# Nanobody substitutions at the surface of Rv2228c

The target is the RNase H type-1 domain of the bifunctional protein Rv2228c from Mycobacterium tuberculosis.

Target sequence: MKVVIEADGGSRGNPGPAGYGAVVWTADHSTVLAESKQAIGRATNNVAEYRGLIAGLDDAVKLGATEAAVLMDSKLVVEQMSGRWKVKHPDLLKLYVQAQALASQFRRINYEWVPRARNTYADRLANDAMDAAAQSAAA

The site covers one face of a helix, the loop and strand that follow it, and the ends of neighboring helices. The binder is a 119-residue nanobody (VHH).

Starting sequence: QWQLVESGGGLVQAGGSLRLSCTASGFSISNNNMGWYRQTAGNEREWVAFITVDGTAAYADSVKGRFTISRDNAKNTVYLQMNSLKPEDTAVYYCATIRFRGSTQESYWGQGTPVTVSS

The predicted pose of the binder on its target:
Amino acid sequence: MKVVIEADGGSRGNPGPAGYGAVVWTADHSTVLAESKQAIGRATNNVAEYRGLIAGLDDAVKLGATEAAVLMDSKLVVEQMSGRWKVKHPDLLKLYVQAQALASQFRRINYEWVPRARNTYADRLANDAMDAAAQSAAA
Amino acid sequence: QWQLVESGGGLVQAGGSLRLSCTASGFSISNNNMGWYRQTAGNEREWVAFITVDGTAAYADSVKGRFTISRDNAKNTVYLQMNSLKPEDTAVYYCATIRFRGSTQESYWGQGTPVTVSS
């Protein structure tokens, strides 16, 4: 089974109250099969992006997907996961390894950068999670 | 043809040690990230250890401090040194790698080597 995974993450303040969103679609990008969102406490945008990717990959593995196309509006994550950029930051290296460990369970996987306007579902989930995190931090 | 063959599994008592080997053919491990995974009956495969091309290693929390991944590029072999083994480490252990084909990544797996840790 092939799926499309959209993921996004961010923080209010970078670092700040952070969250992620992920959604798994059918291969034709028409039907939602799974979605996740979560507040993750205080984190950077890049950490939140990776956590969203990990959640999306995990959801797709649990659905039994064997192939995936991953769409994200983070150039850094797309390039690092595609093997074109090295991961040097210690905070990201652990997350990168976790993401690659999950990605290895797919027979085929690819990563594409998309503009934010083409990642609106995952962006909404991430914003919902970030807003929940910001409210908890302010209380 | 990219192939991975695991060896070194067997029966060991709790507290004991085993060293698993994964020998690659059809490619050089010096250019590839390598990983170890394990699977118990009725469960999904779980990640155990991972080593990057540049030698950075990472481990699942359940094995940190007990397991060590290493590579020998001259022998085209990756190792998993497993110390202080526990019954919950009982599983079939798999070696895996990712091949980059342009914009696509493809995964390759060995057939697995069974490890049994008796109490």

All structures and outcomes here are computed predictions, not laboratory measurements. Numbering runs sequentially along each chain instead of following an antibody scheme, and residues belong to the binder unless marked as the target's.

Initially, framework residues Y37 and W47 join CDR2 in covering the helix that carries target L93, V97 and A101. CDR3 pairs its backbone with target R107 and I109. Each step modifies the working design, meaning the best one so far.

## 1. F50Y, T56L and Q105I

When F50Y, T56L and Q105I are applied, predicted binding stays about the same. Y50 lies on target V97 and Q100 as phenylalanine does, and L56 still meets target L93. I105 keeps the backbone hydrogen bond to target I109 and also reaches target Y111. Neither this contact nor a new salt bridge from D54 to target K88 brings a net gain, so the starting design stays.

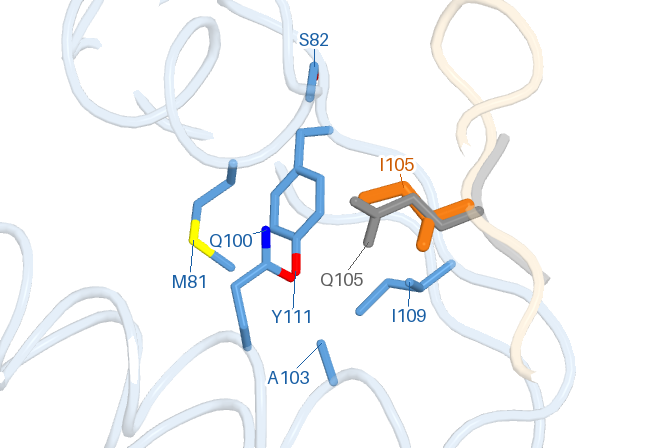
Q105I near target M81, I109 and Y111, with the old side chain gray, the new one orange and target residues blue. Each close-up shows one of several predicted models, with close polar atoms joined by dashes; the text follows the consensus of the predictions, so the two can differ.

## 2. T56A and S103T

The T56A and S103T variant seems, as modelled, to bind about as strongly as the working design. In CDR2, alanine still reaches target L93, suggesting that this contact does not need threonine's hydroxyl. CDR3 position 103 only grazes the target strand with either side chain. Neither substitution is kept.

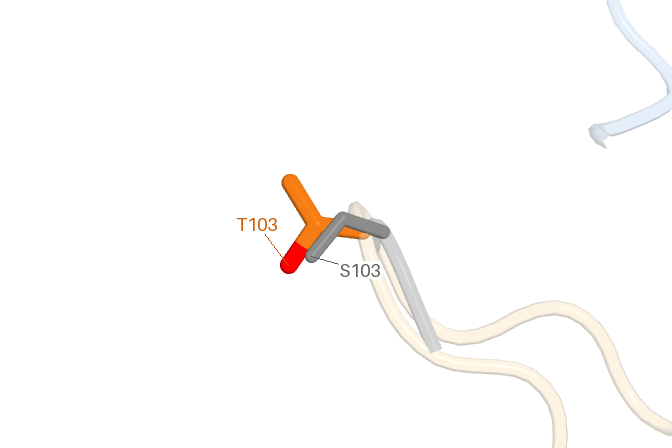
S103T, with no target residue near enough to be drawn.

## 3. N33V, F50I and F100Q

Introduced together, N33V, F50I and F100Q are predicted to impair binding. The variant cannot be placed reliably on the target, so only the old contacts offer clues. In CDR1, valine cannot make N33's hydrogen bond to target Y96. The other changes remove aromatic rings from target V97 and Q100 (F50) and target S82 and G83 (F100). Any of these losses could matter, and the set is dropped.

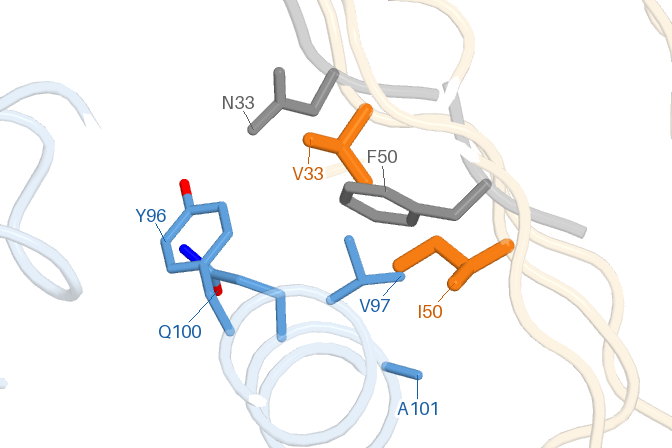
F50I and N33V beside target Y96, V97, Q100 and A101.

## 4. T52V and T104I

With T52V and T104I, binding is expected to strengthen. T52 in CDR2 has no stable partner, whereas V52 rests against target Y96 and V97. Valine replaces a hydroxyl with a methyl at almost the same size, which plausibly suits this nonpolar patch. In CDR3, I104 lies against target R108 just as threonine does. The contacts point toward V52, though the pair does not separate the two effects. Both enter the working design.

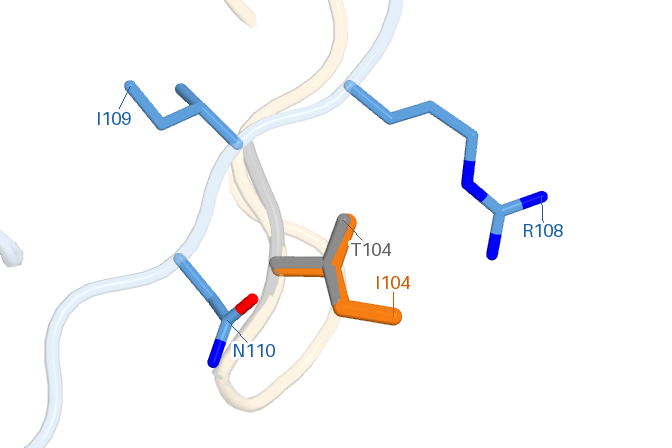
T104I alongside target R108, I109 and N110.

## 5. F50I and A58V

The F50I and A58V variant is predicted to bind slightly less strongly than the working design. F50 now spans target V97, Q100 and A101, but isoleucine reaches only the first. V58 extends alanine's contact with target V97 to target L93 and K94, while Y37 loses its hydrogen bond to the backbone of target A101. A broad ring may cover this helix better than two branched side chains. The pair is set aside.

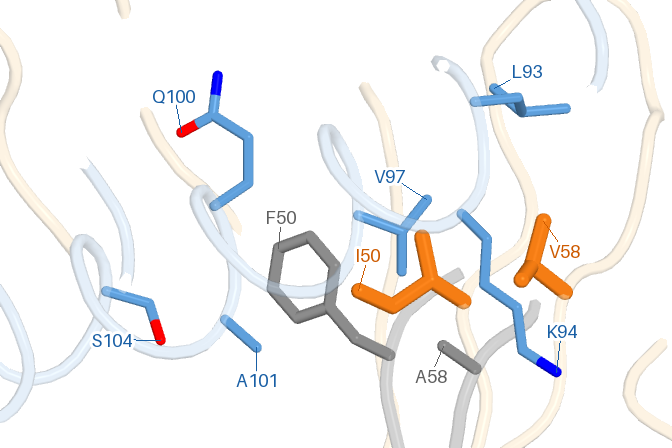
F50I and A58V facing target L93, K94, V97, Q100 and A101.

## 6. F100L and I104T

In this binder, F100L and I104T have little effect on computed binding. Leucine only skims target S82 and G83, where phenylalanine sits closely, and the restored T104 still contacts target R108. This suggests that neither larger CDR3 side chain is essential, and that V52 matters more than I104 in step 4. The working design is unchanged.

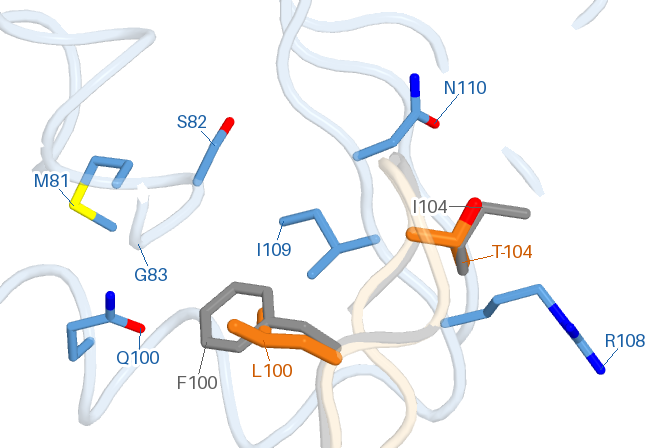
F100L and I104T with target S82, G83, R108 and their neighbors.

## 7. I98T, S103T and Q105W

When I98T, S103T and Q105W are applied to CDR3, predicted binding strengthens greatly. W105 gives up glutamine's hydrogen bond to target Q100 but keeps the backbone pairing with target I109. It lies against target S82, I109 and Y111 and hydrogen-bonds to the backbone of target M81, while F100 leaves target S82 and G83.

T98 keeps isoleucine's contact with target S104, and T103 remains peripheral. Tryptophan, a wide ring with an NH donor, is the likeliest source of the gain, although it is not tested alone. All three substitutions are carried forward.

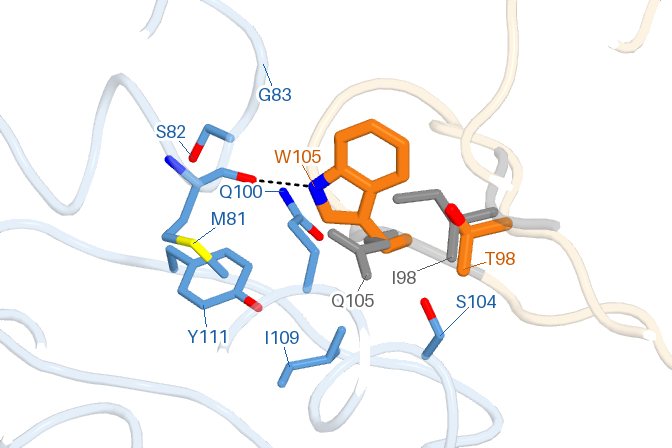
Q105W and I98T among target M81, S82, S104, I109 and Y111.

## 8. S30R and D54S

The S30R and D54S variant appears to match the working design in predicted affinity. Position 30 in CDR1 makes no lasting contact as serine or arginine, so the added charge has no evident partner. In CDR2, serine loses aspartate's marginal contact with target L93. The pair is not adopted.

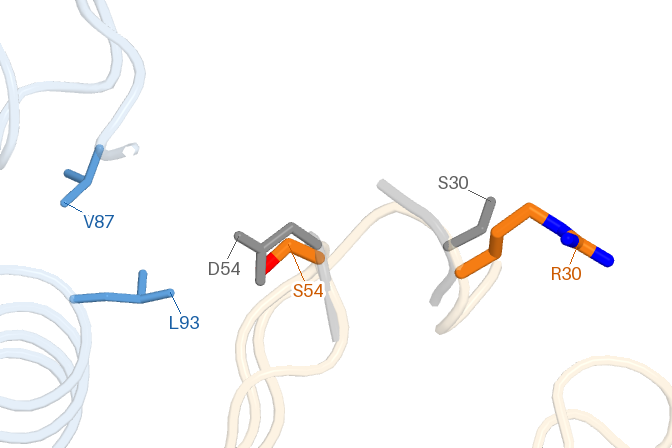
D54S and S30R, shown with target V87 and L93.

## 9. I104T and W105R

Introducing I104T and W105R severely impairs modelled binding. I104 now touches target R108, I109 and N110, while threonine meets only the first. R105 keeps the hydrogen bonds to target M81 and I109 and adds one to target Q100, but loses the ring's packing against target S82, I109 and Y111. Since I104T is tolerated in step 6, losing tryptophan is the probable cause: hydrogen bonds alone seem unable to replace its surface. Both substitutions are rejected.

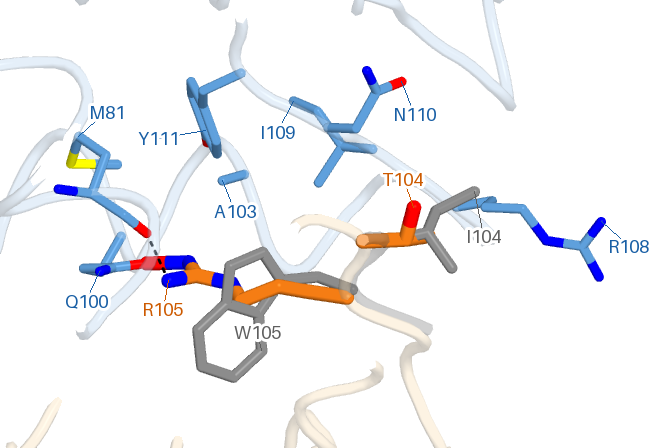
W105R and I104T near target M81, Q100, R108, I109 and Y111.

## 10. T103S and I104T

With T103S and I104T, binding is expected to remain much as it is. Either residue at 103 just brushes target N110, and T104 again retreats to target R108 alone. Tolerance of these two reversions supports the reading that W105 matters most in steps 7 and 9. The working design retains T103 and I104.

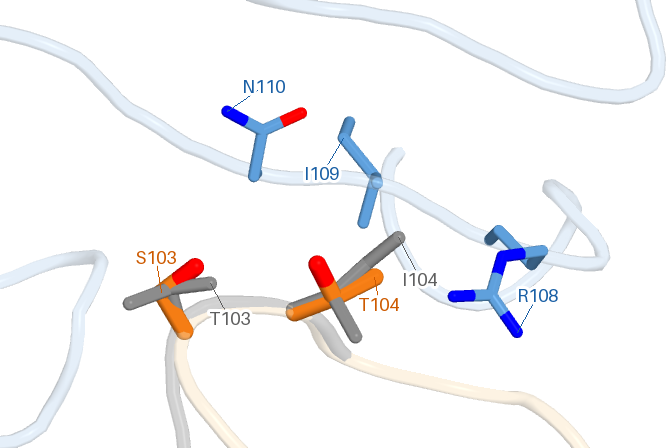
I104T and T103S next to target R108, I109 and N110.

## 11. N33T and F50M

The N33T and F50M variant is predicted to bind far less strongly than the working design. No dependable binding arrangement emerges. Beforehand, F50 covers target V97, Q100, A101 and S104, a surface that flexible methionine may fit less well than a rigid ring. N33 only grazes target Q100, but its replacement could also contribute. The pair is discarded.

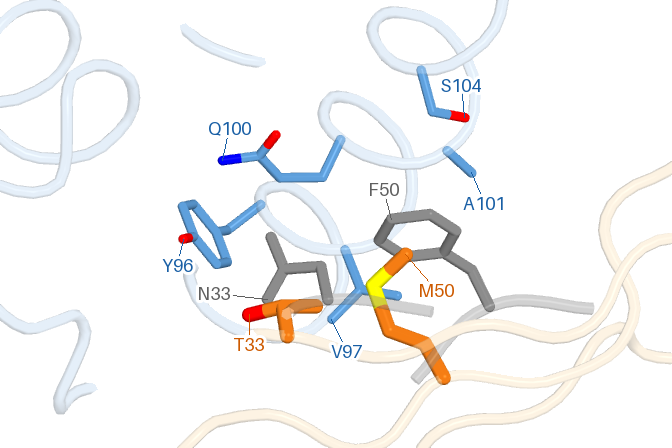
F50M and N33T by target Y96, V97, Q100, A101 and S104.

## 12. N33I and S107E

Placed in this binder, N33I and S107E sharply reduce predicted binding. The variant's position on the target is uncertain. In the working design, CDR3 residue S107 hydrogen-bonds to the backbone of target F106 and R107. Glutamate is longer and lacks serine's hydroxyl donor, so it may fit poorly so near the target backbone. N33's faint contact with target Q100 explains little, though a role in shaping CDR1 is possible. Neither change is kept.

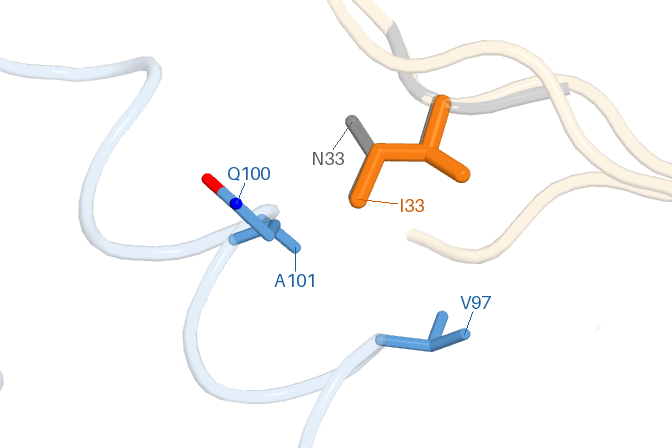
N33I near target V97, Q100 and A101, with the old binder overlaid on the new pose.

## 13. T56V and T98Y

When T56V and T98Y are applied, computed binding weakens greatly. The new contacts cannot be assigned with confidence. T56 lies on target L93 and V97, where similarly sized valine looks like a mild change. T98 sits against target S104, and a much bulkier tyrosine could force CDR3 away from the helix. Crowding at 98 is therefore the more plausible explanation, and the working design stands.

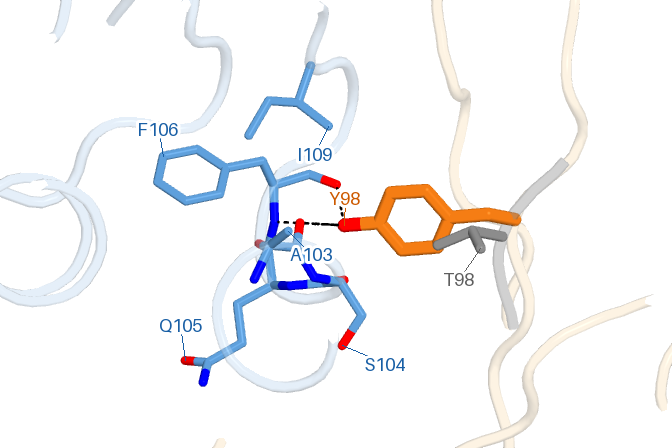
T98Y with target A103, S104, Q105, F106 and I109.

## 14. D54S and T56A

The D54S and T56A variant seems, in the prediction, to bind more strongly than the working design. S54 loses aspartate's light touch on target L93, while A56 keeps target L93 and lets go of target V97. These contacts do not explain the gain. Each substitution appears in an earlier neutral pair (steps 8 and 2), so the benefit may depend on their combination or the surrounding sequence. Both are carried forward.

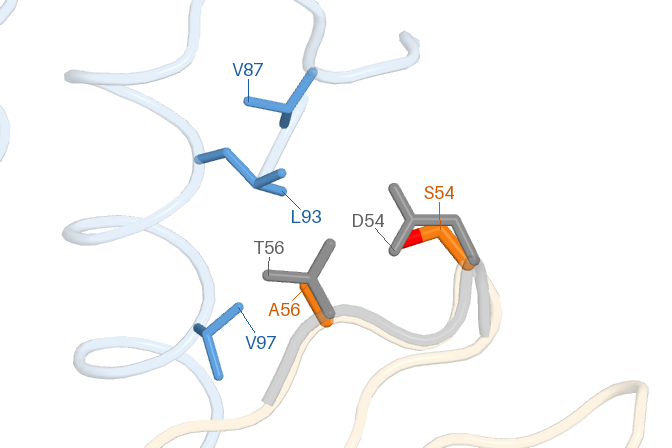
T56A and D54S, shown with target V87, L93 and V97.

## 15. A57V and A58I

Introduced into CDR2, A57V and A58I leave predicted binding essentially unchanged. Position 57 hardly reaches target V97 with either side chain. I58 adds target K94 and Q98 to alanine's contact with target V97, but W47 loses its contact with target Q98. The extra bulk may simply redistribute packing along the helix, and the pair is not retained.

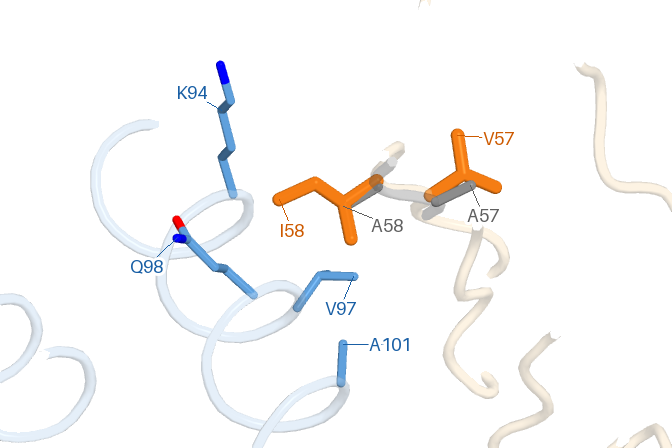
A58I and A57V facing target K94, V97, Q98 and A101.

## 16. A57T and F100L

With A57T and F100L, binding is expected to strengthen. Like alanine, T57 only skims target V97. F100 has no persistent contact at this stage, whereas L100 lightly meets target S82. W105 also regains its hydrogen bond to the backbone of target M81, which is absent from the working design's model. Leucine might help tryptophan settle, which would fit its neutral showing in step 6, before W105 is present, but T57 could contribute too. Both are kept.

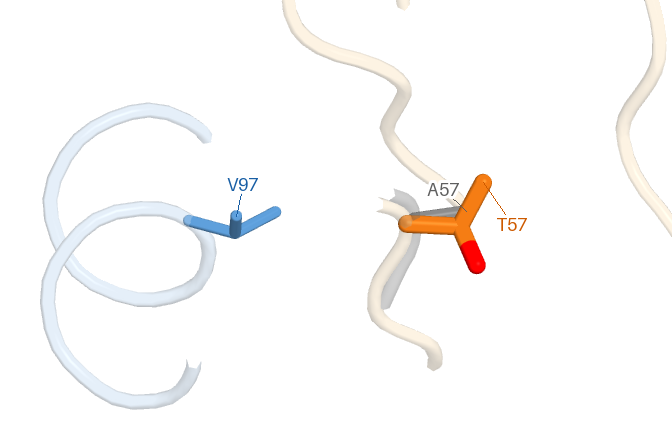
A57T beside target V97.

## The final design

The best design overall comes from step 16 and is predicted to bind far better than the start. It carries T52V, D54S, T56A, A57T, I98T, F100L, S103T, T104I and Q105W.

Final sequence: QWQLVESGGGLVQAGGSLRLSCTASGFSISNNNMGWYRQTAGNEREWVAFIVVSGATAYADSVKGRFTISRDNAKNTVYLQMNSLKPEDTAVYYCATTRLRGTIWESYWGQGTPVTVSS

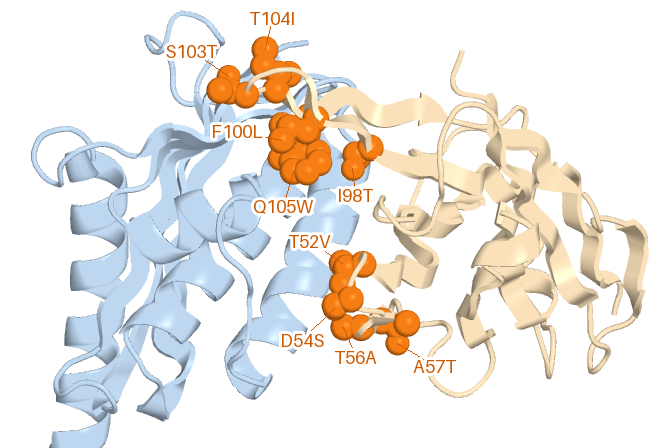
The whole final complex, with the target pale blue, the binder pale orange and side chains that differ from the start as orange spheres.

## What this target wants from a binder

Along the helix, the predictions favor nonpolar cover: an aromatic ring at 50 over target V97, Q100, A101 and S104, and a compact hydrophobic residue at 52 against target Y96 and V97. Framework residues Y37 and W47 complete this face. Alanine is enough at 56 and 58.

In CDR3, they favor tryptophan at 105, packed against target S82, I109 and Y111 and hydrogen-bonded to target M81. The backbones of W105 and S107 pair with the target, E106 forms a salt bridge with target R108, and a modest side chain at 98 fits against target S104. Positions 30, 103 and 104 appear tolerant of the residues tried.

The predictions disfavor variants that lose the ring at 50, replace W105 with arginine, or put tyrosine at 98 or glutamate at 107. Every variant replacing N33 also fares worse, despite that residue's sparse contacts. Because substitutions always come in groups, each of these single-position preferences remains an inference.